# Reading a nanobody's interface with a nucleotide pyrophosphohydrolase

The starting design is a 124-residue nanobody whose three binding loops rest against helices of a nucleotide pyrophosphohydrolase from Bacillota. Every structure and every verdict on binding here comes from prediction, not measurement.

Target sequence: MNKQKQMKEVLDGLYMYLERLIPGIKKTAELYQGGNEGKANENMIDIIDGINWIIEGITATSEIQKEKIDITDMNEYFDEMVQAFENSDYVLLSDLLEYEIVPVLEKWEEKIAVSIGV

Starting nanobody: QVQLVESGGGMVQPGGSLRLSCAASGFNLYIAPMSWVRRAPGKGPEWVSTIGPFDIGTSYADSVKGRFTISRDNAKNTLYLQMNSLKPEDTALYYCTALDHGSDSDDFAPHYYWGQGTQVTVSS

Folding the sequences together gives this model.
Amino acid sequence: MNKQKQMKEVLDGLYMYLERLIPGIKKTAELYQGGNEGKANENMIDIIDGINWIIEGITATSEIQKEKIDITDMNEYFDEMVQAFENSDYVLLSDLLEYEIVPVLEKWEEKIAVSIGV
Amino acid sequence: QVQLVESGGGMVQPGGSLRLSCAASGFNLYIAPMSWVRRAPGKGPEWVSTIGPFDIGTSYADSVKGRFTISRDNAKNTLYLQMNSLKPEDTALYYCTALDHGSDSDDFAPHYYWGQGTQVTVSS
Repeated sequence: MNKQKQMKEVLDGLYMYLERLIPGIKKTAELYQGGNEGKANENMIDIIDGINWIIEGITATSEIQKEKIDITDMNEYFDEMVQAFENSDYVLLSDLLEYEIVPVLEKWEEKIAVSIGV
Repeated sequence: QVQLVESGGGMVQPGGSLRLSCAASGFNLYIAPMSWVRRAPGKGPEWVSTIGPFDIGTSYADSVKGRFTISRDNAKNTLYLQMNSLKPEDTALYYCTALDHGSDSDDFAPHYYWGQGTQVTVSS
């Protein structure tokens, strides 16, 4: 029971964080589109960290997920995002964030919502 | 309020052992990556060890591998560092740290928390 309660607390935390991260990523894509790369680049450090933390939390809670989340959906897009960031390819990076990364996170958020009853 | 409080430091002879504790309050330490960092006299901070969130693993600086063990007790909300085979170069102020994504701010940036440190002195 303590371990299952702990996993439910993780899922609650992931959901609340995704509620902040997803709009933050959308705003970061807009910052790149508007030429405010300085702030967008600062955000990217936190976005990369946040996505990794979510993946780890999803992995740790697989036993209690009502709809199984397949983290491999993110692998290729995450690698492309990091590479675009490292290459300063802000047009590609903005597109990856908005059209590839965000939809995967929204799908994950929906599945987490099912597991925690929201 | 997130708070980290270290304890268990002290004076010990070379070859001795100490166990440091870091009591956490205001957050669930299970969800956070947590680390021990030390600062020797006249030197900058040196990373010692990290335990991943969700019990996913541990890592150690080369200088402490095989001698130090990081662990946590989720029931007590406490992080530990077991230090064995202590050497004079282990003398330092030891801090625990946590990277917390559970902030209720409007922003998605994680928050870094540090304790006050606990002194370890290894000398004859």

Residues are numbered sequentially along each chain, not by an antibody scheme. In CDR1, Tyr30 lies against target Gln6 and Val10. In CDR2, Pro53 and Phe54 meet target Trp53. In CDR3, His101 hydrogen-bonds to target Asp49, Phe108 nestles among target residues including Tyr17, Leu21 and Ile47, and Pro110 rests on target Asp46. Each round makes substitutions in the best nanobody so far, called the reference.

## Round 1

Does Leu99 to Arg strengthen predicted binding? No, it stays about the same. The leucine in CDR3 only grazes target Asp49, while arginine forms a salt bridge with it. The cost of pulling both charges out of water may cancel the attraction, and the starting design remains the reference.

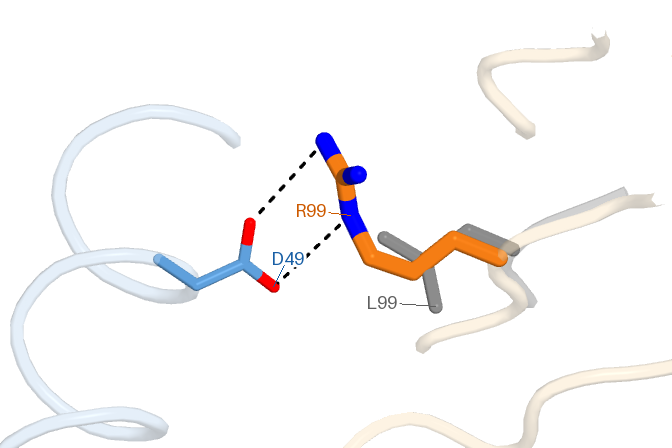
Leu99 to Arg beside target Asp49, with the old side chain gray, the new one orange and the target blue. Here and below, any dashes link polar atoms that lie close in one sampled model; the text goes by what most predictions agree on, which may be fewer bonds.

## Round 2

Does Ser105 to Asp weaken or strengthen the modelled grip? Neither, it is essentially unchanged. Both residues merely brush target Arg20, so the added negative charge finds no close partner. Serine stays.

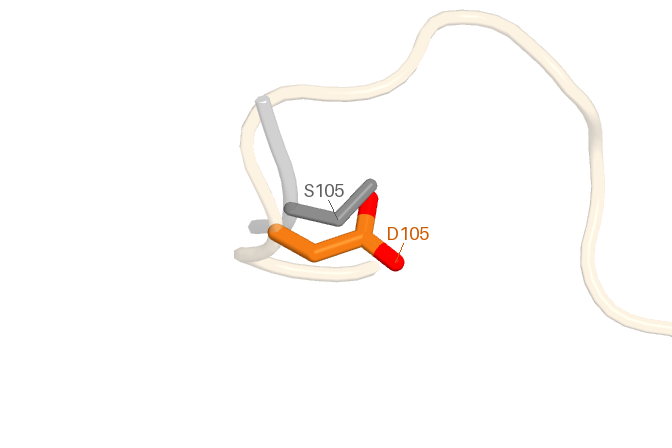
Ser105 to Asp, with no target residue near enough to draw.

## Round 3

Is Gly102 to Leu a predicted gain in affinity? Yes, computed affinity improves. Glycine, with no side chain, hardly reaches target Arg20, whereas leucine packs against target Gly13, Tyr17 and Trp53. It probably fills a hydrophobic hollow left by the target's tiny glycine between two aromatic rings. This design becomes the reference.

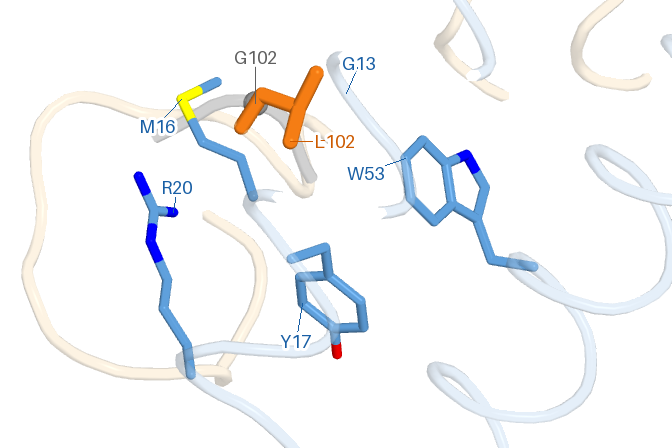
Gly102 to Leu among target Gly13, Met16, Tyr17, Arg20 and Trp53.

## Round 4

Do Pro53 to Leu, Phe54 to Ile and Leu102 to Phe together strengthen predicted binding? No, it gets weaker. Leu53 adds a backbone hydrogen bond to target Glu56, but Ile54 gives up target Trp53, Glu56 and Gly57 for Lys3, Gln6 and Met7. Phe102 loses target Tyr17, and binder His101 loses its bond to target Asp49.

New contacts, including a salt bridge from binder Asp55 to target Lys3, apparently fail to compensate. No single substitution can be blamed, and none is kept.

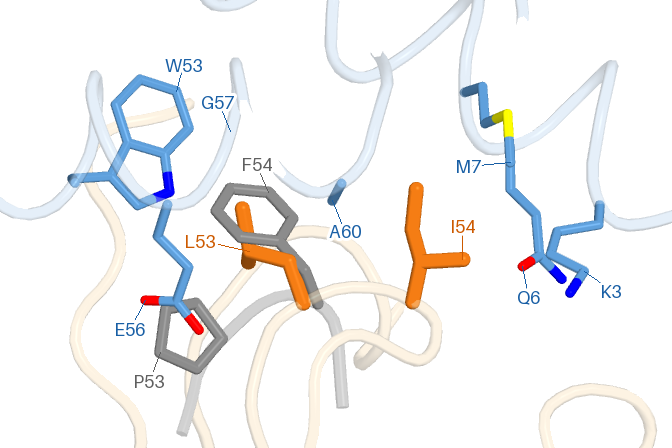
Phe54 to Ile and Pro53 to Leu near target Lys3, Gln6, Met7, Trp53 and Glu56.

## Round 5

Do Ile56 to Lys, Leu102 to Tyr and Phe108 to Val loosen or tighten the modelled grip? They loosen it greatly. Lys56 lies against target Glu56 as isoleucine does, without a salt bridge. Tyr102 keeps only target Gly13, and the smaller Val108 stops packing against target Tyr17 and Arg20. Uncovering target Tyr17 from two positions is a plausible cause, though the effects cannot be separated. The reference stands.

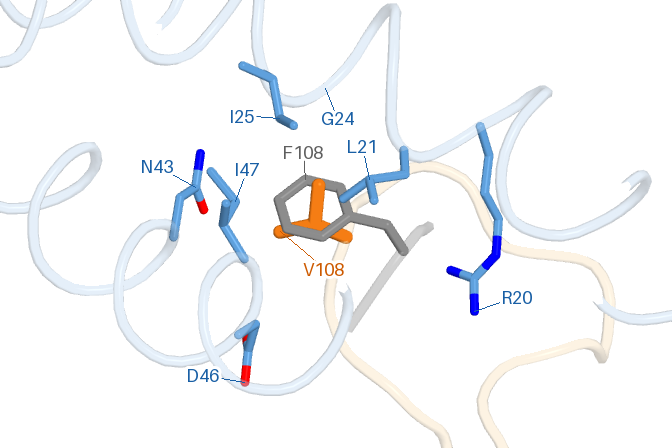
Phe108 to Val among target Arg20, Leu21, Gly24, Asn43, Asp46 and Ile47.

## Round 6

Is Tyr30 to Thr expected to raise affinity? No, it lowers predicted affinity. In the reference, tyrosine covers target Gln6 and Val10 and hydrogen-bonds to the glutamine. Threonine makes no lasting contact, presumably because it is too short, so tyrosine stays.

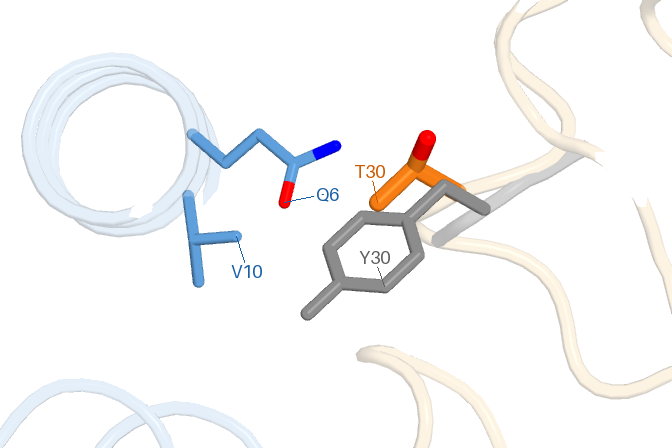
Tyr30 to Thr beside target Gln6 and Val10.

## Round 7

Does Pro110 to Leu strengthen computed binding? No, it becomes far weaker. Leucine keeps the contact with target Asp46 and adds Asp49, so lost contacts do not explain the drop. Proline's rigid ring may hold CDR3 in shape near binder Phe108, and it is retained.

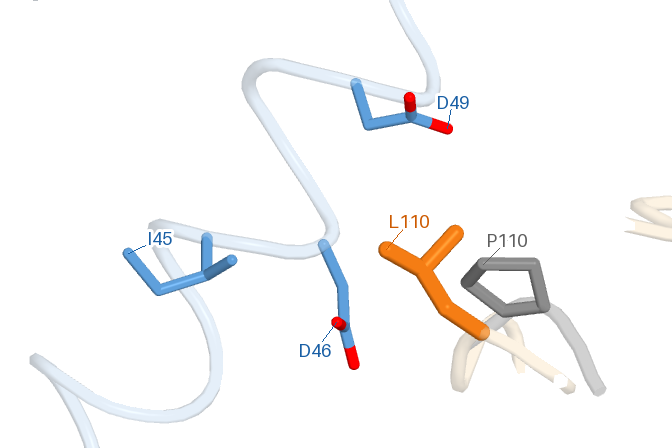
Pro110 to Leu beside target Ile45, Asp46 and Asp49.

## Round 8

Do Leu29 to Ile, Ile31 to Leu and Thr58 to Ile weaken or strengthen the predicted grip? They strengthen it. Positions 29 and 58 have no stable target contact before or after. Leu31 keeps the backbone hydrogen bond to target Trp53 but not the packing. Elsewhere, binder Asn28 gains a hydrogen bond to target Glu9, and a backbone bond to target Arg20 passes from binder His101 to Leu102.

The loops may be settling differently, but no one substitution can take the credit. All three enter the reference.

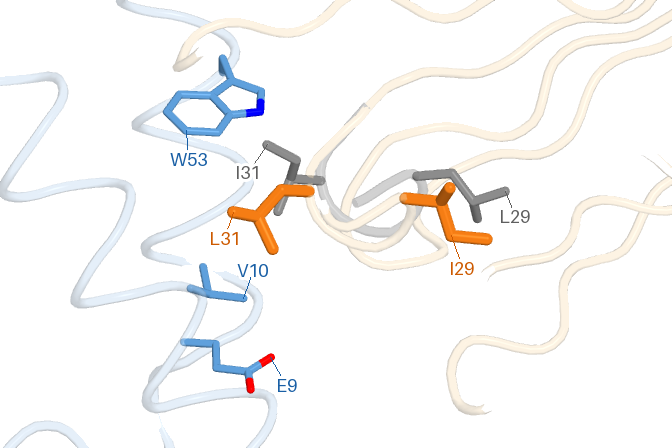
Ile31 to Leu and Leu29 to Ile with target Glu9, Val10 and Trp53.

## Round 9

Is Ser105 to Pro a gain in modelled affinity? No, it is about unchanged. Proline preserves the backbone hydrogen bond to target Arg20, suggesting that the side chain matters little here. Serine remains.

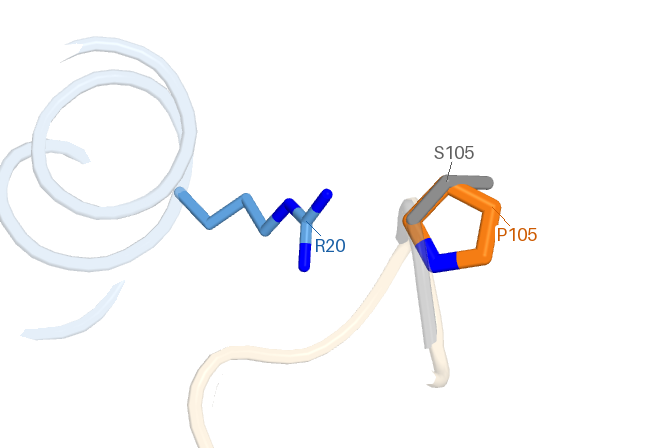
Ser105 to Pro beside target Arg20.

## Round 10

Does Pro110 to Arg make predicted binding stronger? No, it makes it weaker. Arginine forms salt bridges with target Asp46 and Asp49, but binder Leu102 loses its backbone bond to target Arg20. Both a hydrophobic and a charged replacement now fare worse, which supports a shaping role for proline. The reference holds.

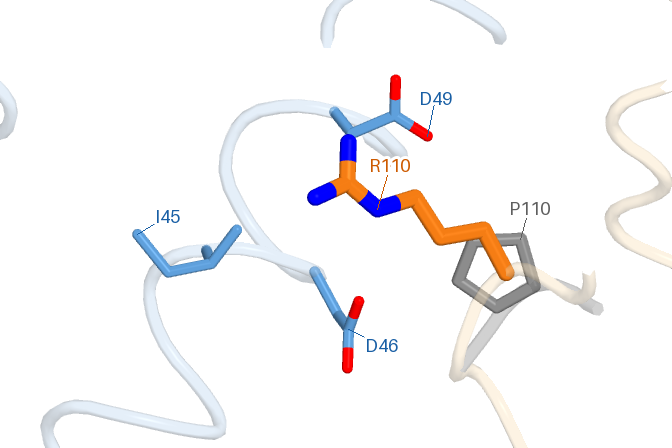
Pro110 to Arg beside target Ile45, Asp46 and Asp49.

## Round 11

Do Ile56 to Ser, His101 to Phe and Ser105 to Pro loosen or tighten the computed grip? Neither, it is much the same. Ser56 still meets target Glu56, and Pro105 still bonds to target Arg20. Phe101 stays against target Tyr17 and Trp53, trading the hydrogen bond to Asp49 for packing against Asp49 and Gly50. The exchange may be roughly even, and nothing is carried forward.

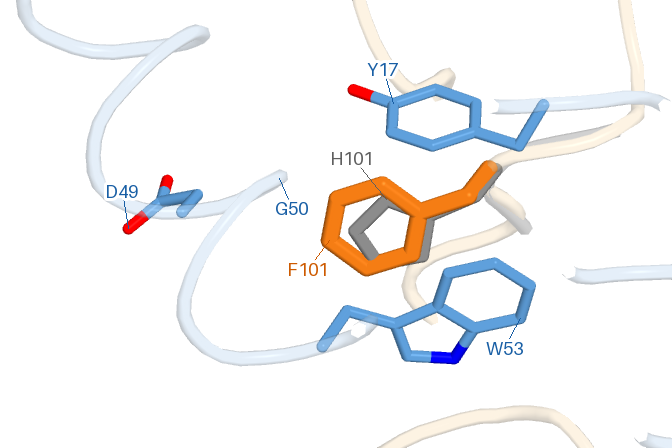
His101 to Phe among target Tyr17, Asp49, Gly50 and Trp53.

## Round 12

Is Asp107 to Ser predicted to improve affinity? No, it stays level. Either residue only skims target Arg20, so this negative charge seems to contribute little. Aspartate stays.

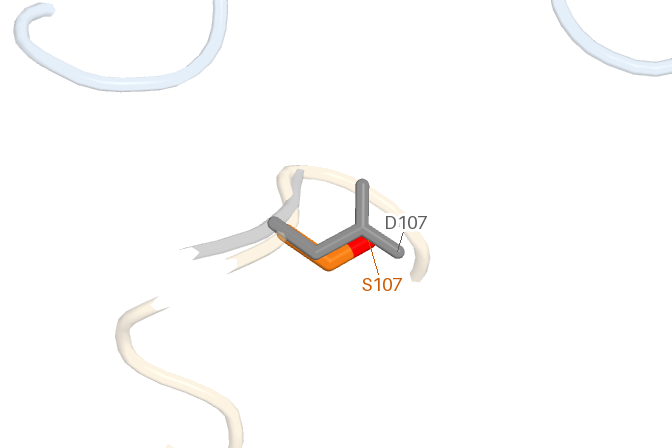
Asp107 to Ser, with no target residue close enough to show.

## Round 13

Does Pro53 to Tyr strengthen modelled binding? No, it weakens it sharply. Tyrosine still contacts target Trp53 and also reaches Glu56, so the contacts alone give no explanation. Proline may set the CDR2 turn that presents binder Phe54, an idea consistent with round 4. It is kept.

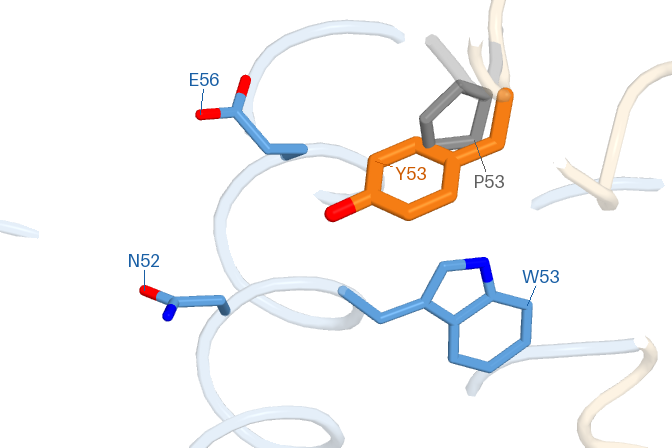
Pro53 to Tyr beside target Asn52, Trp53 and Glu56.

## Round 14

Do Tyr30 to Ser, Phe54 to His and Ser105 to Asp weaken or strengthen the predicted grip? They weaken it severely. The variant cannot be placed reliably on the target, so its contacts are unknown.

In the reference, Tyr30 covers target Gln6 and Val10, while Phe54 spans target Val10, Trp53, Glu56, Gly57 and Ala60. Removing one ring and making the other polar are the likelier causes, since Asp105 alone makes little difference in round 2. All three are dropped.

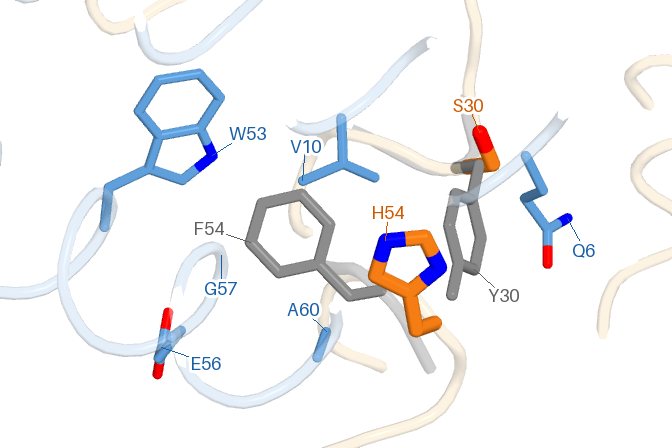
Phe54 to His and Tyr30 to Ser, laid onto the reference's pose near target Gln6, Val10, Trp53 and Ala60.

## Round 15

Is Ile56 to Ser a gain in computed affinity? No, it is essentially unchanged. Serine gives up most of isoleucine's contact with target Glu56, which suggests that this contact carries little weight. Isoleucine remains.

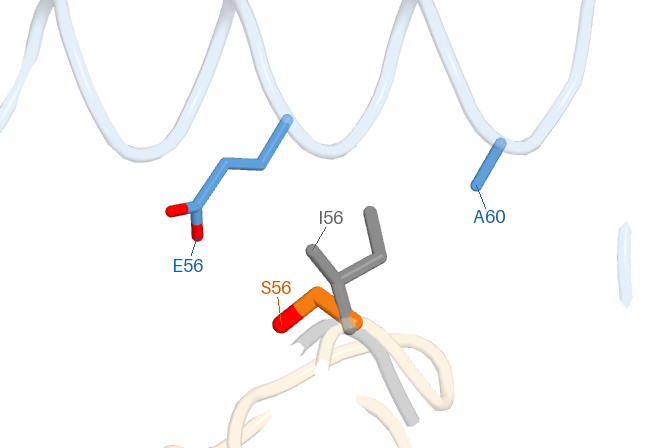
Ile56 to Ser near target Glu56 and Ala60.

## Round 16

Do Asn28 to Asp, Leu31 to Ile and Phe54 to His strengthen predicted binding? No, it is far weaker, and no trustworthy pose emerges. Asp28 would put a negative charge where asparagine bonds to the acidic target Glu9, while Ile31 restores the starting residue. His54 appears in both variants that lack a reliable pose, casting suspicion on a polar ring in that largely hydrophobic patch without isolating it. The reference stands.

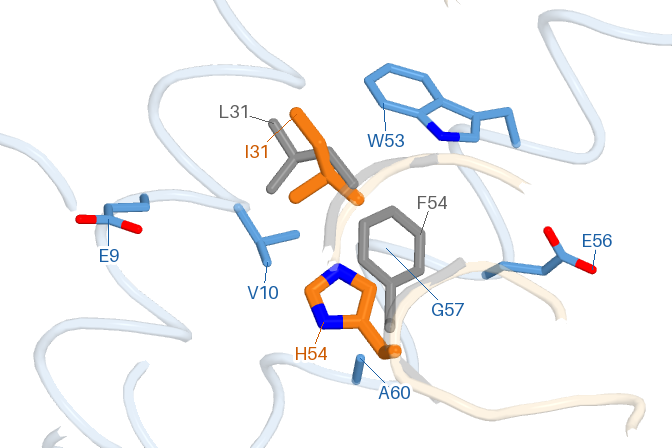
Phe54 to His and Leu31 to Ile, laid onto the reference's pose near target Glu9, Val10, Trp53 and Ala60.

## Round 17

Do His101 to Phe, Ser105 to Pro and Asp107 to Ser loosen or tighten the modelled grip? Neither, it hardly moves. Phe101 again replaces the hydrogen bond to target Asp49 with packing. Pro105 keeps the backbone bond to target Arg20, which Ser107 scarcely reaches. This agrees with rounds 9, 11 and 12, and none is adopted.

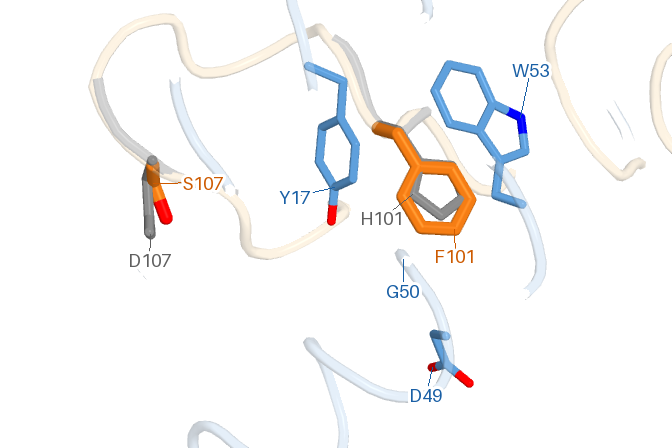
His101 to Phe and Asp107 to Ser with target Tyr17, Asp49, Gly50 and Trp53.

## Round 18

Are Leu99 to His, Ser103 to Gly and Asp107 to Ser a predicted gain in affinity? No, it stays about the same. His99 gains a hydrogen bond to target Asp49, Gly103 loses a faint contact with target Arg20, and Ser107 keeps one. As in round 1, a new polar partner for target Asp49 brings no evident benefit, and the reference is unchanged.

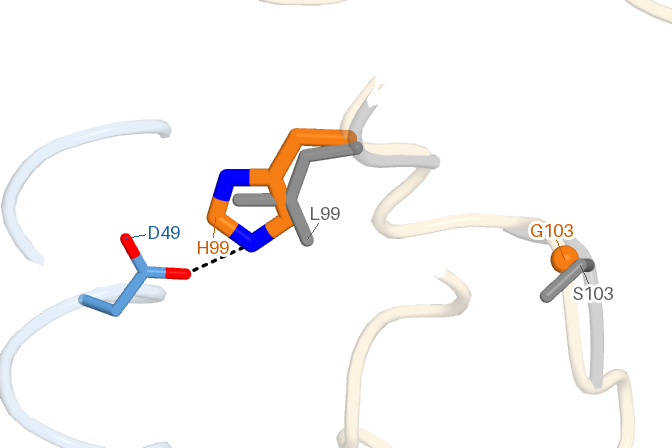
Leu99 to His and Ser103 to Gly with target Asp49.

## What this target wants from a binder

The best design is the one from round 8, carrying Leu29 to Ile, Ile31 to Leu, Thr58 to Ile and Gly102 to Leu. Its interface is modelled with confidence, and its predicted binding is far better than that of the starting design.

Final nanobody: QVQLVESGGGMVQPGGSLRLSCAASGFNIYLAPMSWVRRAPGKGPEWVSTIGPFDIGISYADSVKGRFTISRDNAKNTLYLQMNSLKPEDTALYYCTALDHLSDSDDFAPHYYWGQGTQVTVSS

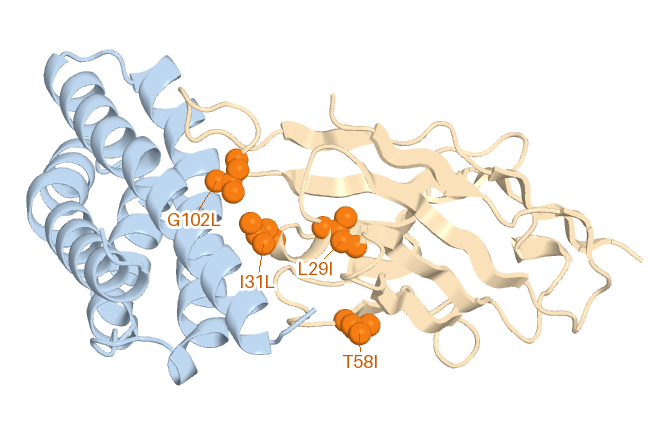
The final complex, with the target pale blue, the binder pale orange and the side chains that differ from the start as orange spheres.

The predictions favor hydrophobic cover around target Val10, Tyr17 and Trp53. The clearest gain comes from leucine at binder position 102, where larger aromatic rings, tried only in combinations, lose target Tyr17. The predictions also favor Tyr30 for its reach and, on evidence from grouped substitutions, Phe54 and Phe108 for their broad packing. Ile29, Leu31 and Ile58 help as a set. Binder position 101 appears to accept histidine or phenylalanine, while Ser56, Pro105 and Ser107 are tolerated.

The changes to avoid, by these predictions, are replacing binder Pro53 or Pro110, which probably shape their loops, and shrinking the aromatic anchors or making them more polar. New salt bridges to target Asp46 or Asp49 bring no predicted gain, so well-fitted nonpolar side chains on undisturbed loops are the better prospect.